Scientist: The target is a polyketide cyclase/dehydrase from Actinomycetota: MATLRSELAIAKPADVVWSVVVDDPIESWFPLIASSAVEGTSRTIVLQDGTKVEERIVTRDSTLRRFQYQIVGGDLPVESHLGTVDVIETSPTSSLVVYSTEIAPDAIGDVMGPAIAESLSGIRDRLE

The starting binder is this nanobody: EVQLVESGGGVVQPGGSLRLSCAASGFTFSEYAMSWVRQAPGKGPEWVSSITPMGLIILYADSVKGRFTISRDNSKNTLYLQMNSLRPEDTALYYCAKEKGFFGNYDYSSQGTLVTVSS

Structure prediction before any mutation:
């Protein structure tokens, strides 16, 4: 199982950054994703090549500013997965975003590592 | 009827190369992720490699990374595995499989082609 983490400081208030994570469609900031649809705690993802990924939203906690999700089906060969996005207030006008992923098999970590790092830049770019 | 028919197995010396093919029919090949799986004598199935429908994401087991290359030709409904720098521990029955989601959960798999690596 691979354990991955990327972080990025963003010069915006935590609630503003948090609203991108939870309110915006994930494809608006995650470049590998072409489209998404959310229904309740289910999220359907289509990647840029048409690959389908089915996800379950596990945590959406506005007090912690923590969003967690799991891949539960689709066309990606994932044994287990937990993705975590934390938005940490560092000042009234600045935040640290931490994107962590636990994923198996280890091989998918080679793709996921760069993808989560790029998505953090995507969040920052939407706010600037 | 879904069918997966593989070919290209055989006996090869260590350091040699083989190319496996898997011809698919009975489903829209270009819409599904595909995998290669192997089973050595006396062992359970071992995932080898996977490729997404259009090849955006390609994955390898650590044991084959740098030596094996998965590819697909959606116009011919065919999956490939190029195996280079073969080792005795690569000896196994190799088969292709159509992905169903969670790792190791395949809708359909082929019967397999034997690859034997020995001097």
């Amino acid at each position: 199982m691979a354990t991955l983490r990327s972080e990025l400081a963003i010069a915006k208030p935590a609630d503003v950054v948090w609203s991108v994570v939870v309110d915006d469609p994930i494809e608006s900031w995650f470049p590998l994703i072409a489209s998404s649809a959310v229904e309740g705690t289910s999220r359907t993802i289509v990647l840029q090549d048409g690959t389908k990924v089915e996800e379950r939203i596990v945590t959406r906690d506005s007090t912690l500013r923590r969003f967690q999700y799991q891949i539960v089906g689709g066309d990606l060969p994932v044994e287990s997965h937990l993705g975590t996005v934390d938005v940490i207030e560092t000042s009234p006008t600045s935040s640290l975003v931490v994107y962590s992923t636990e994923i198996a098999p280890d091989a998918i970590g080679d793709v996921m590592g760069p993808a989560i790092a790029e998505s953090l830049s995507g969040i920052r770019d939407r706010l600037e | 009827e879904v069918q997966l028919v593989e070919s290209g197995g055989g006996v090869v010396q260590p350091g040699g190369s083989l190319r496996l093919s898997c011809a698919a029919s009975g489903f829209t090949f270009s819409e599904y992720a595909m995998s290669w799986v192997r089973q050595a004598p006396g062992k359970g199935p071992e995932w080898v490699s996977s490729i997404t429908p259009m090849g955006l994401i390609i994955l390898y087991a650590d044991s084959v990374k740098g030596r094996f290359t998965i590819s697909r030709d959606n116009s011919k409904n065919t999956l490939y595995l190029q195996m280079n720098s073969l080792r005795p521990e690569d000896t196994a029955l190799y088969y292709c499989a159509k992905e169903k989601g969670f790792f190791g959960n395949y809708d359909y798999s082929s019967q397999g082609t034997l690859v034997t690596v020995s001097s």

Which site are we looking at?

Colleague: A surface that includes the target's acidic loop residues D49 and D75, strand residue T51, and nonpolar P77, V78 and I108. Numbering runs sequentially along each chain, with no antibody scheme. All structures and outcomes here are computed, not measured, so real binding may differ.

Scientist: What does L56R, in the binder's CDR2 loop, do?

Colleague: The mutant ranks lower. Neither it nor the starting design is placed reliably on the target, so contacts cannot explain why. The start remains our baseline.

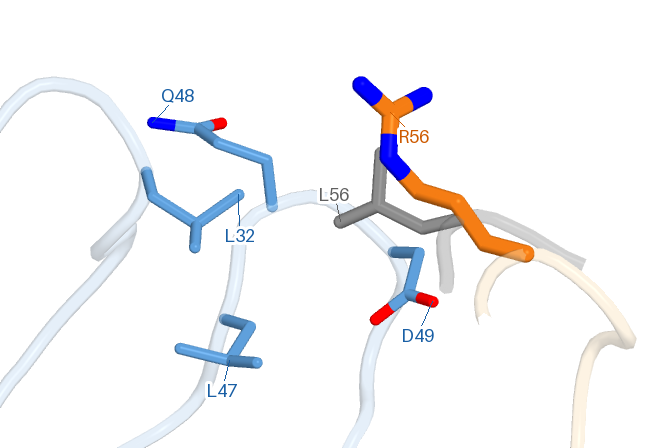
L56R near target L32, L47, Q48 and D49, with the old side chain gray, the new one orange and target residues blue. Each close-up shows one of several predicted models, with close polar atoms joined by dashes; some don't hold up in repeat predictions, and the text doesn't count them.

Scientist: And M54K, in the same loop?

Colleague: It is a better predicted binder and becomes the baseline. The nanobody now has a credible position, with K54 against target D49. A positive charge plausibly suits that acidic neighbor, though no salt bridge appears.

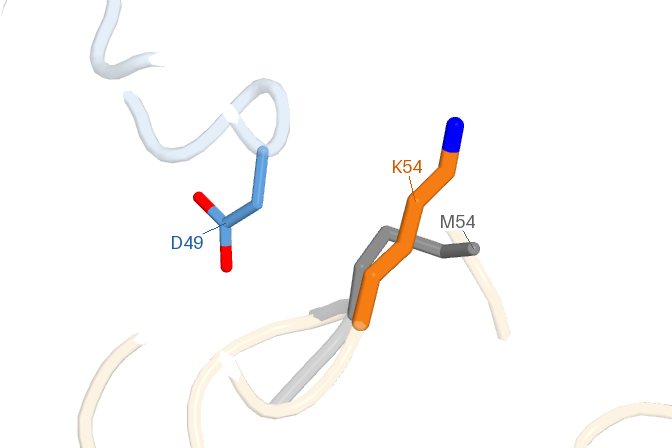
M54K beside target D49.

Scientist: What about L56H?

Colleague: It is predicted to weaken binding. The baseline's leucine rests against target L32, Q48 and D49, with a backbone hydrogen bond to D49. With the more polar histidine, the placement becomes uncertain.

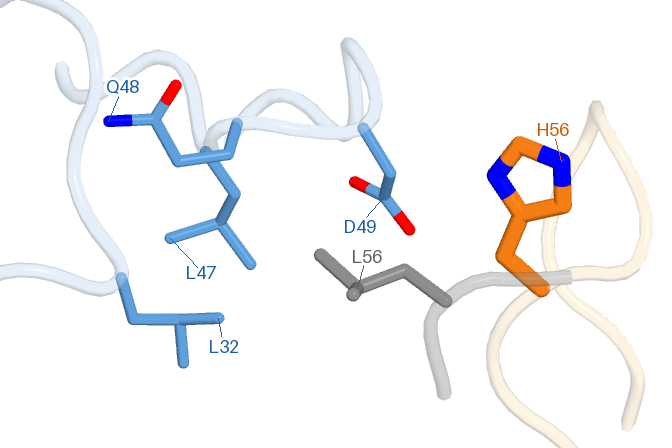
L56H near target L32, L47, Q48 and D49.

Scientist: And L56T?

Colleague: It ranks about the same, so leucine stays. Threonine gives up target L32 and Q48 but touches D49 and hydrogen-bonds to it, perhaps offsetting the lost packing.

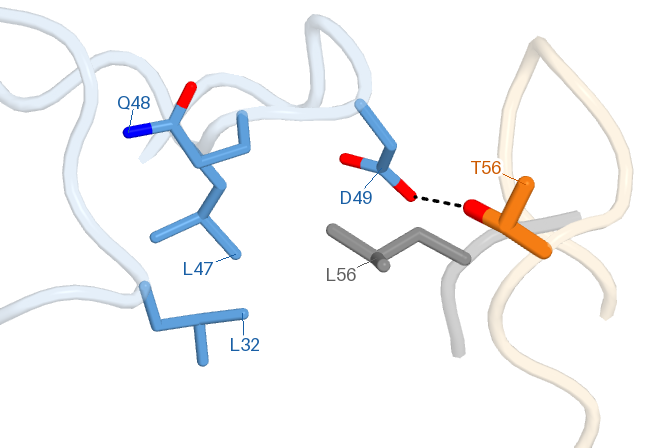
L56T near target L32, L47, Q48 and D49.

Scientist: How does K54S fare?

Colleague: It is a poorer predicted binder. Lysine's contact with target D49 gives way to an unresolved complex, suggesting that its length or charge matters.

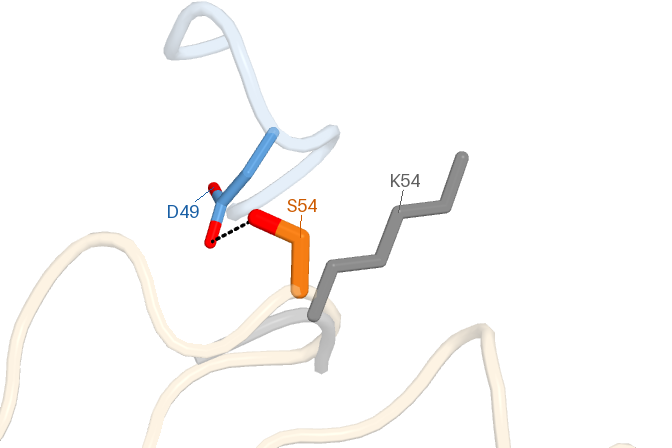
K54S beside target D49.

Scientist: Next door, what does P53R do?

Colleague: It is predicted to strengthen binding and is carried forward. Proline meets only target T51. Arginine lies along D49, G50 and T51, hydrogen-bonds to the G50 backbone and forms a salt bridge with D75, apparently linking the acidic loops. Binder L56 also reaches target L47.

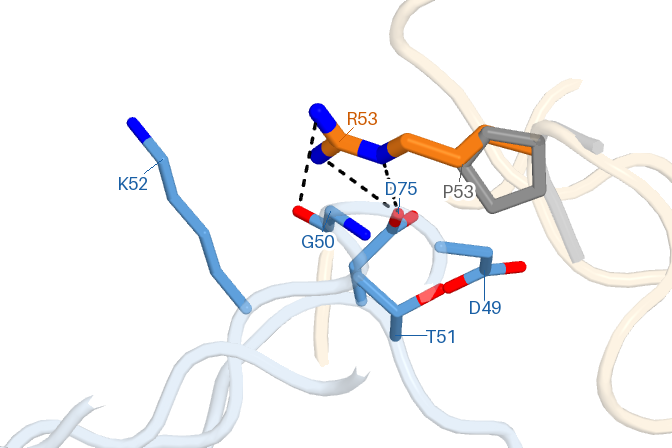
P53R among target D49, G50, T51, K52 and D75.

Scientist: Suppose G55K comes with G101H, in CDR3?

Colleague: The pair ranks lower. Position 55 only grazes target D49 either way, while 101 shifts its faint contact from G74 and D75 to V78. Binder L59, F102 and F103 lose target A107, V78 and P77, respectively. Replacing glycines may distort the loops, but neither replacement can be blamed alone.

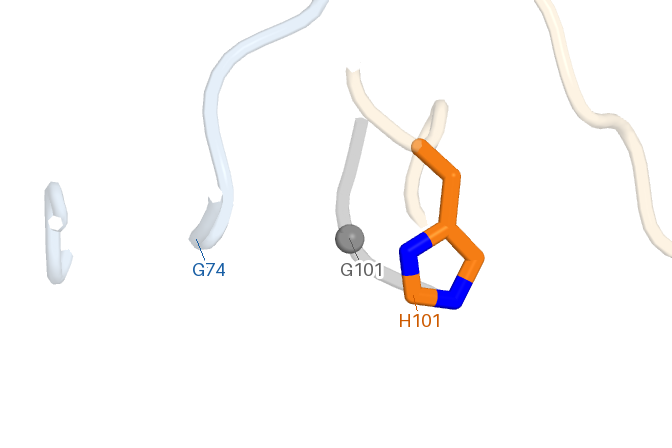
G101H beside target G74.

Scientist: And F102Y?

Colleague: Predicted binding is essentially unchanged, and phenylalanine stays. Its ring sits against target I71, V72, V78 and E79, whereas tyrosine merely brushes V72, G74 and V78. The contacts don't explain why that costs nothing.

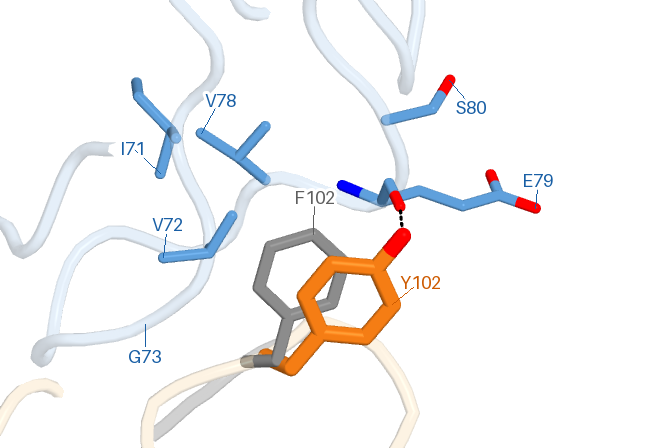
F102Y near target I71, V72, G73, V78, E79 and S80.

Scientist: What about L59I, at the end of CDR2?

Colleague: This mutant ranks higher and becomes the baseline. Both isomers contact target P77, A107 and I108. Isoleucine's branching may fit that nonpolar patch better, although the unchanged partners leave the reason open.

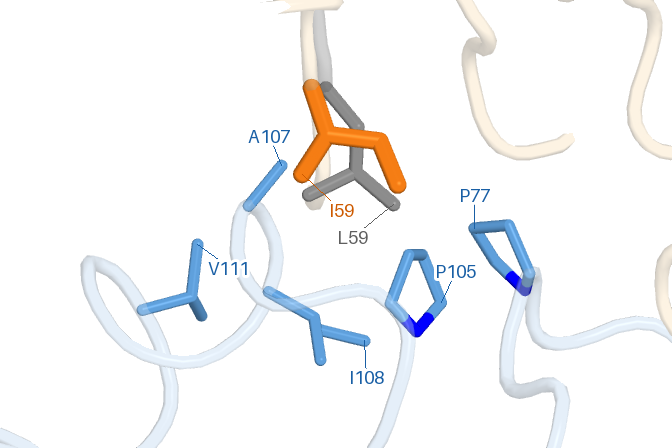
L59I near target P77, P105, A107, I108 and V111.

Scientist: How about R53Y together with F103L?

Colleague: The mutant is predicted to bind more tightly, and both are kept. Tyrosine trades the salt bridge to target D75 for a hydrogen bond, lies against G50, T51 and D75, and makes backbone hydrogen bonds to D49 and T51. Leucine retains phenylalanine's contacts with target P77, V78, E79 and P105, adding a backbone-to-backbone hydrogen bond with V78. Binder T52 also gains target T51. Either replacement, or both, could be responsible.

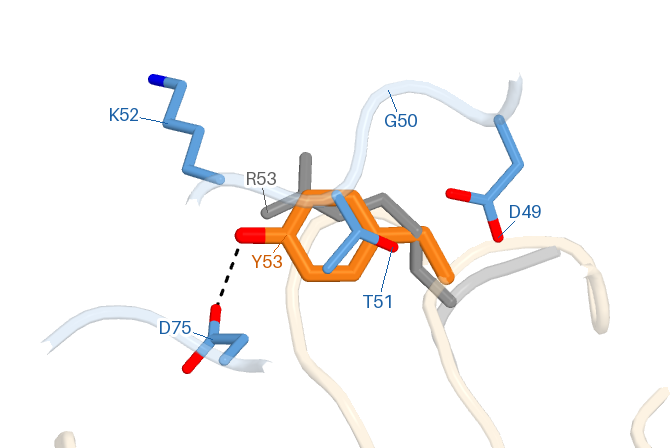
R53Y among target D49, G50, T51, K52 and D75.

Scientist: In CDR1, what does Y32P do?

Colleague: It ranks far lower. Tyrosine only skims target D75, yet with proline no dependable binding arrangement emerges. Proline's backbone constraint may deform the loop.

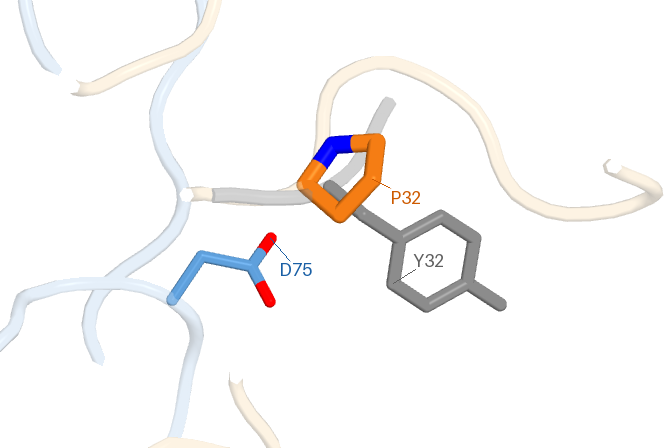
Y32P near target D75.

Scientist: And I59R with E99N?

Colleague: That is a much poorer predicted binder, with no reliable placement. In the baseline, I59 nestles against target P77, A107 and I108, while E99 lightly meets D75 and P77. A charge in that nonpolar patch is a plausible problem, but E99N may contribute.

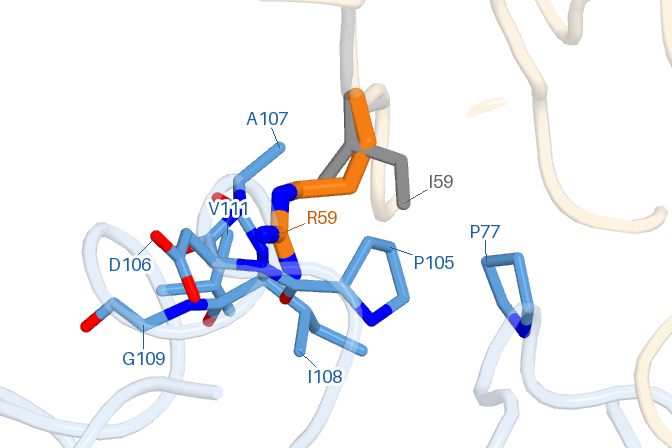
I59R, laid onto the earlier design's pose, near target P77, A107, I108 and V111.

Scientist: What happens with Y32A?

Colleague: It ranks higher and is kept. Tyrosine's marginal contact with target D75 goes, alanine finds no lasting partner, and binder F102 loses target G73. The contacts don't account for the gain.

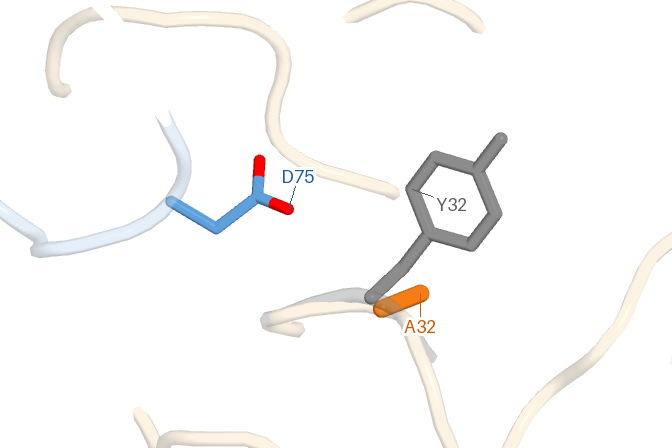
Y32A near target D75.

Scientist: What about I57F plus G101T?

Colleague: Together they are predicted to weaken binding greatly. Isoleucine touches target V111, and phenylalanine adds L32, L47, L76, I108 and M112. However, threonine meets target G73 in place of glycine's backbone hydrogen bond with G74, and binder L56, F102 and L103 lose target Q48, E79 and V78, respectively. Added bulk at either position may displace the surrounding interface.

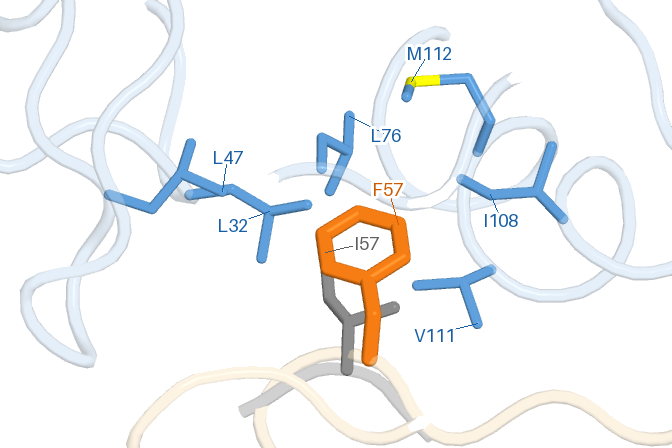
I57F among target L32, L47, L76, I108, V111 and M112.

Scientist: And Y53T?

Colleague: It ranks much lower. Threonine hydrogen-bonds to target T51 and the D49 backbone but no longer reaches G50 or D75, and binder G55 loses its backbone bond to D49. It seems too short to span the site.

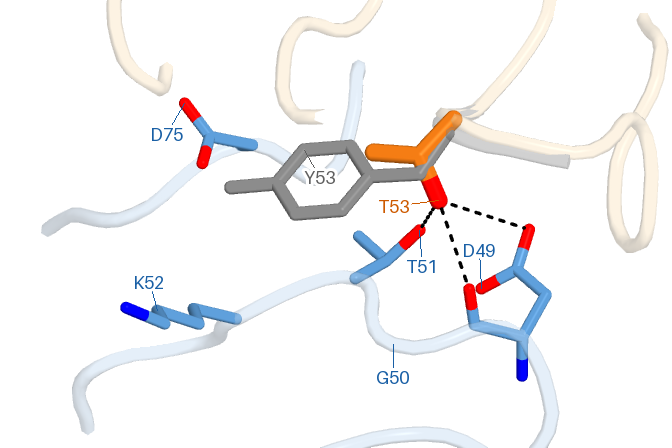
Y53T among target D49, G50, T51, K52 and D75.

Scientist: How does T52Y fare?

Colleague: It is predicted to bind far more weakly. Threonine hydrogen-bonds to target D49 and touches T51, whereas tyrosine leaves the complex undefined. The ring probably needs more room than this position offers.

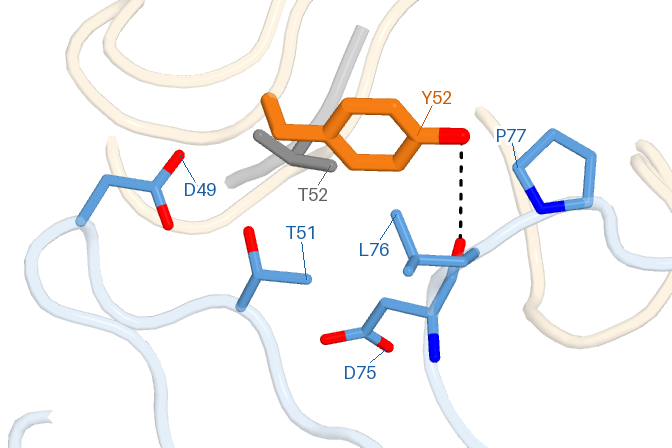
T52Y near target D49, T51, D75, L76 and P77.

Scientist: What does F102L do?

Colleague: It ranks level with the baseline, which stays. Leucine keeps target I71 and V72 but gives up V78 and E79, while binder W47 gains target P105. An aromatic ring appears optional here.

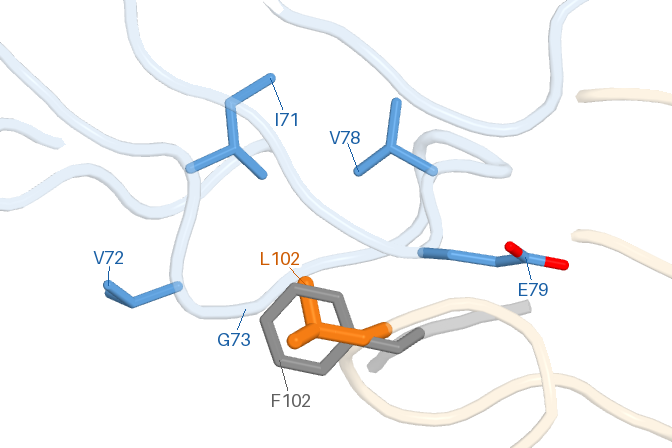
F102L near target I71, V72, G73, V78 and E79.

Scientist: And Y53L?

Colleague: It is a far poorer predicted binder. Leucine still touches target G50 and T51, but tyrosine's hydrogen bonds and D75 contact disappear, as does binder G55's bond to D49. Nonpolar bulk alone seems insufficient.

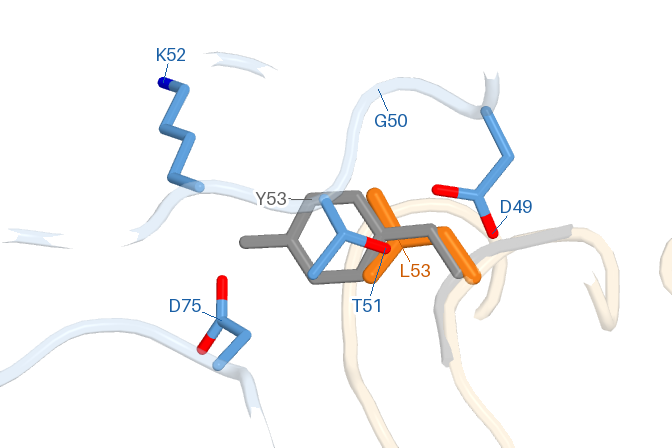
Y53L among target D49, G50, T51, K52 and D75.

Scientist: Which design comes out best overall?

Colleague: The one carrying Y32A, P53Y, M54K, L59I and F103L. It ranks far above the start and has a confidently predicted interface: EVQLVESGGGVVQPGGSLRLSCAASGFTFSEAAMSWVRQAPGKGPEWVSSITYKGLIIIYADSVKGRFTISRDNSKNTLYLQMNSLRPEDTALYYCAKEKGFLGNYDYSSQGTLVTVSS

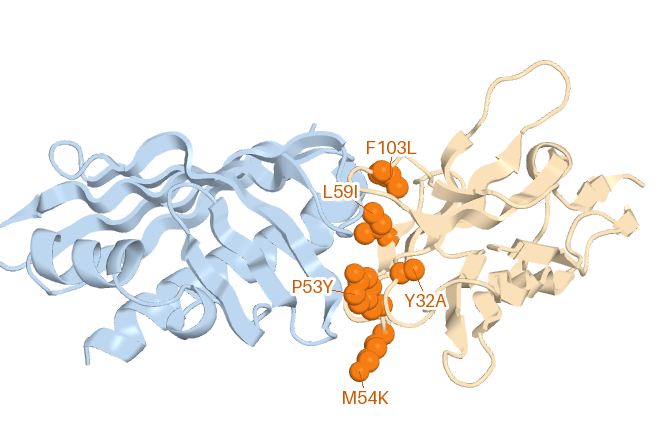
The final complex, with the target pale blue, the binder pale orange and side chains that differ from the start as orange spheres.

Scientist: So what does this target want from a binder?

Colleague: The predictions favor a CDR2 that surrounds target D49 with hydrogen bonds, many from the backbone. On the binder, that means compact, polar T52, lysine at 54, and leucine or threonine at 56. Position 53 does best with a long side chain able to bond to target D75, as tyrosine and arginine do.

They also favor nonpolar side chains around target P77, namely binder I59 and L103, with CDR3 backbone bonds from G101 and L103 to target G74 and V78. Binder K65 adds a salt bridge to target D110, though its contribution is untested. Position 102 accepts phenylalanine, tyrosine or leucine, and alanine suits 32.

They disfavor proline at 32, tyrosine at 52, threonine or leucine at 53, serine at 54, and arginine or histidine at 56. Enlarging G55, I57 or G101, charging 59 and replacing E99 also look risky, though that evidence comes only from paired replacements.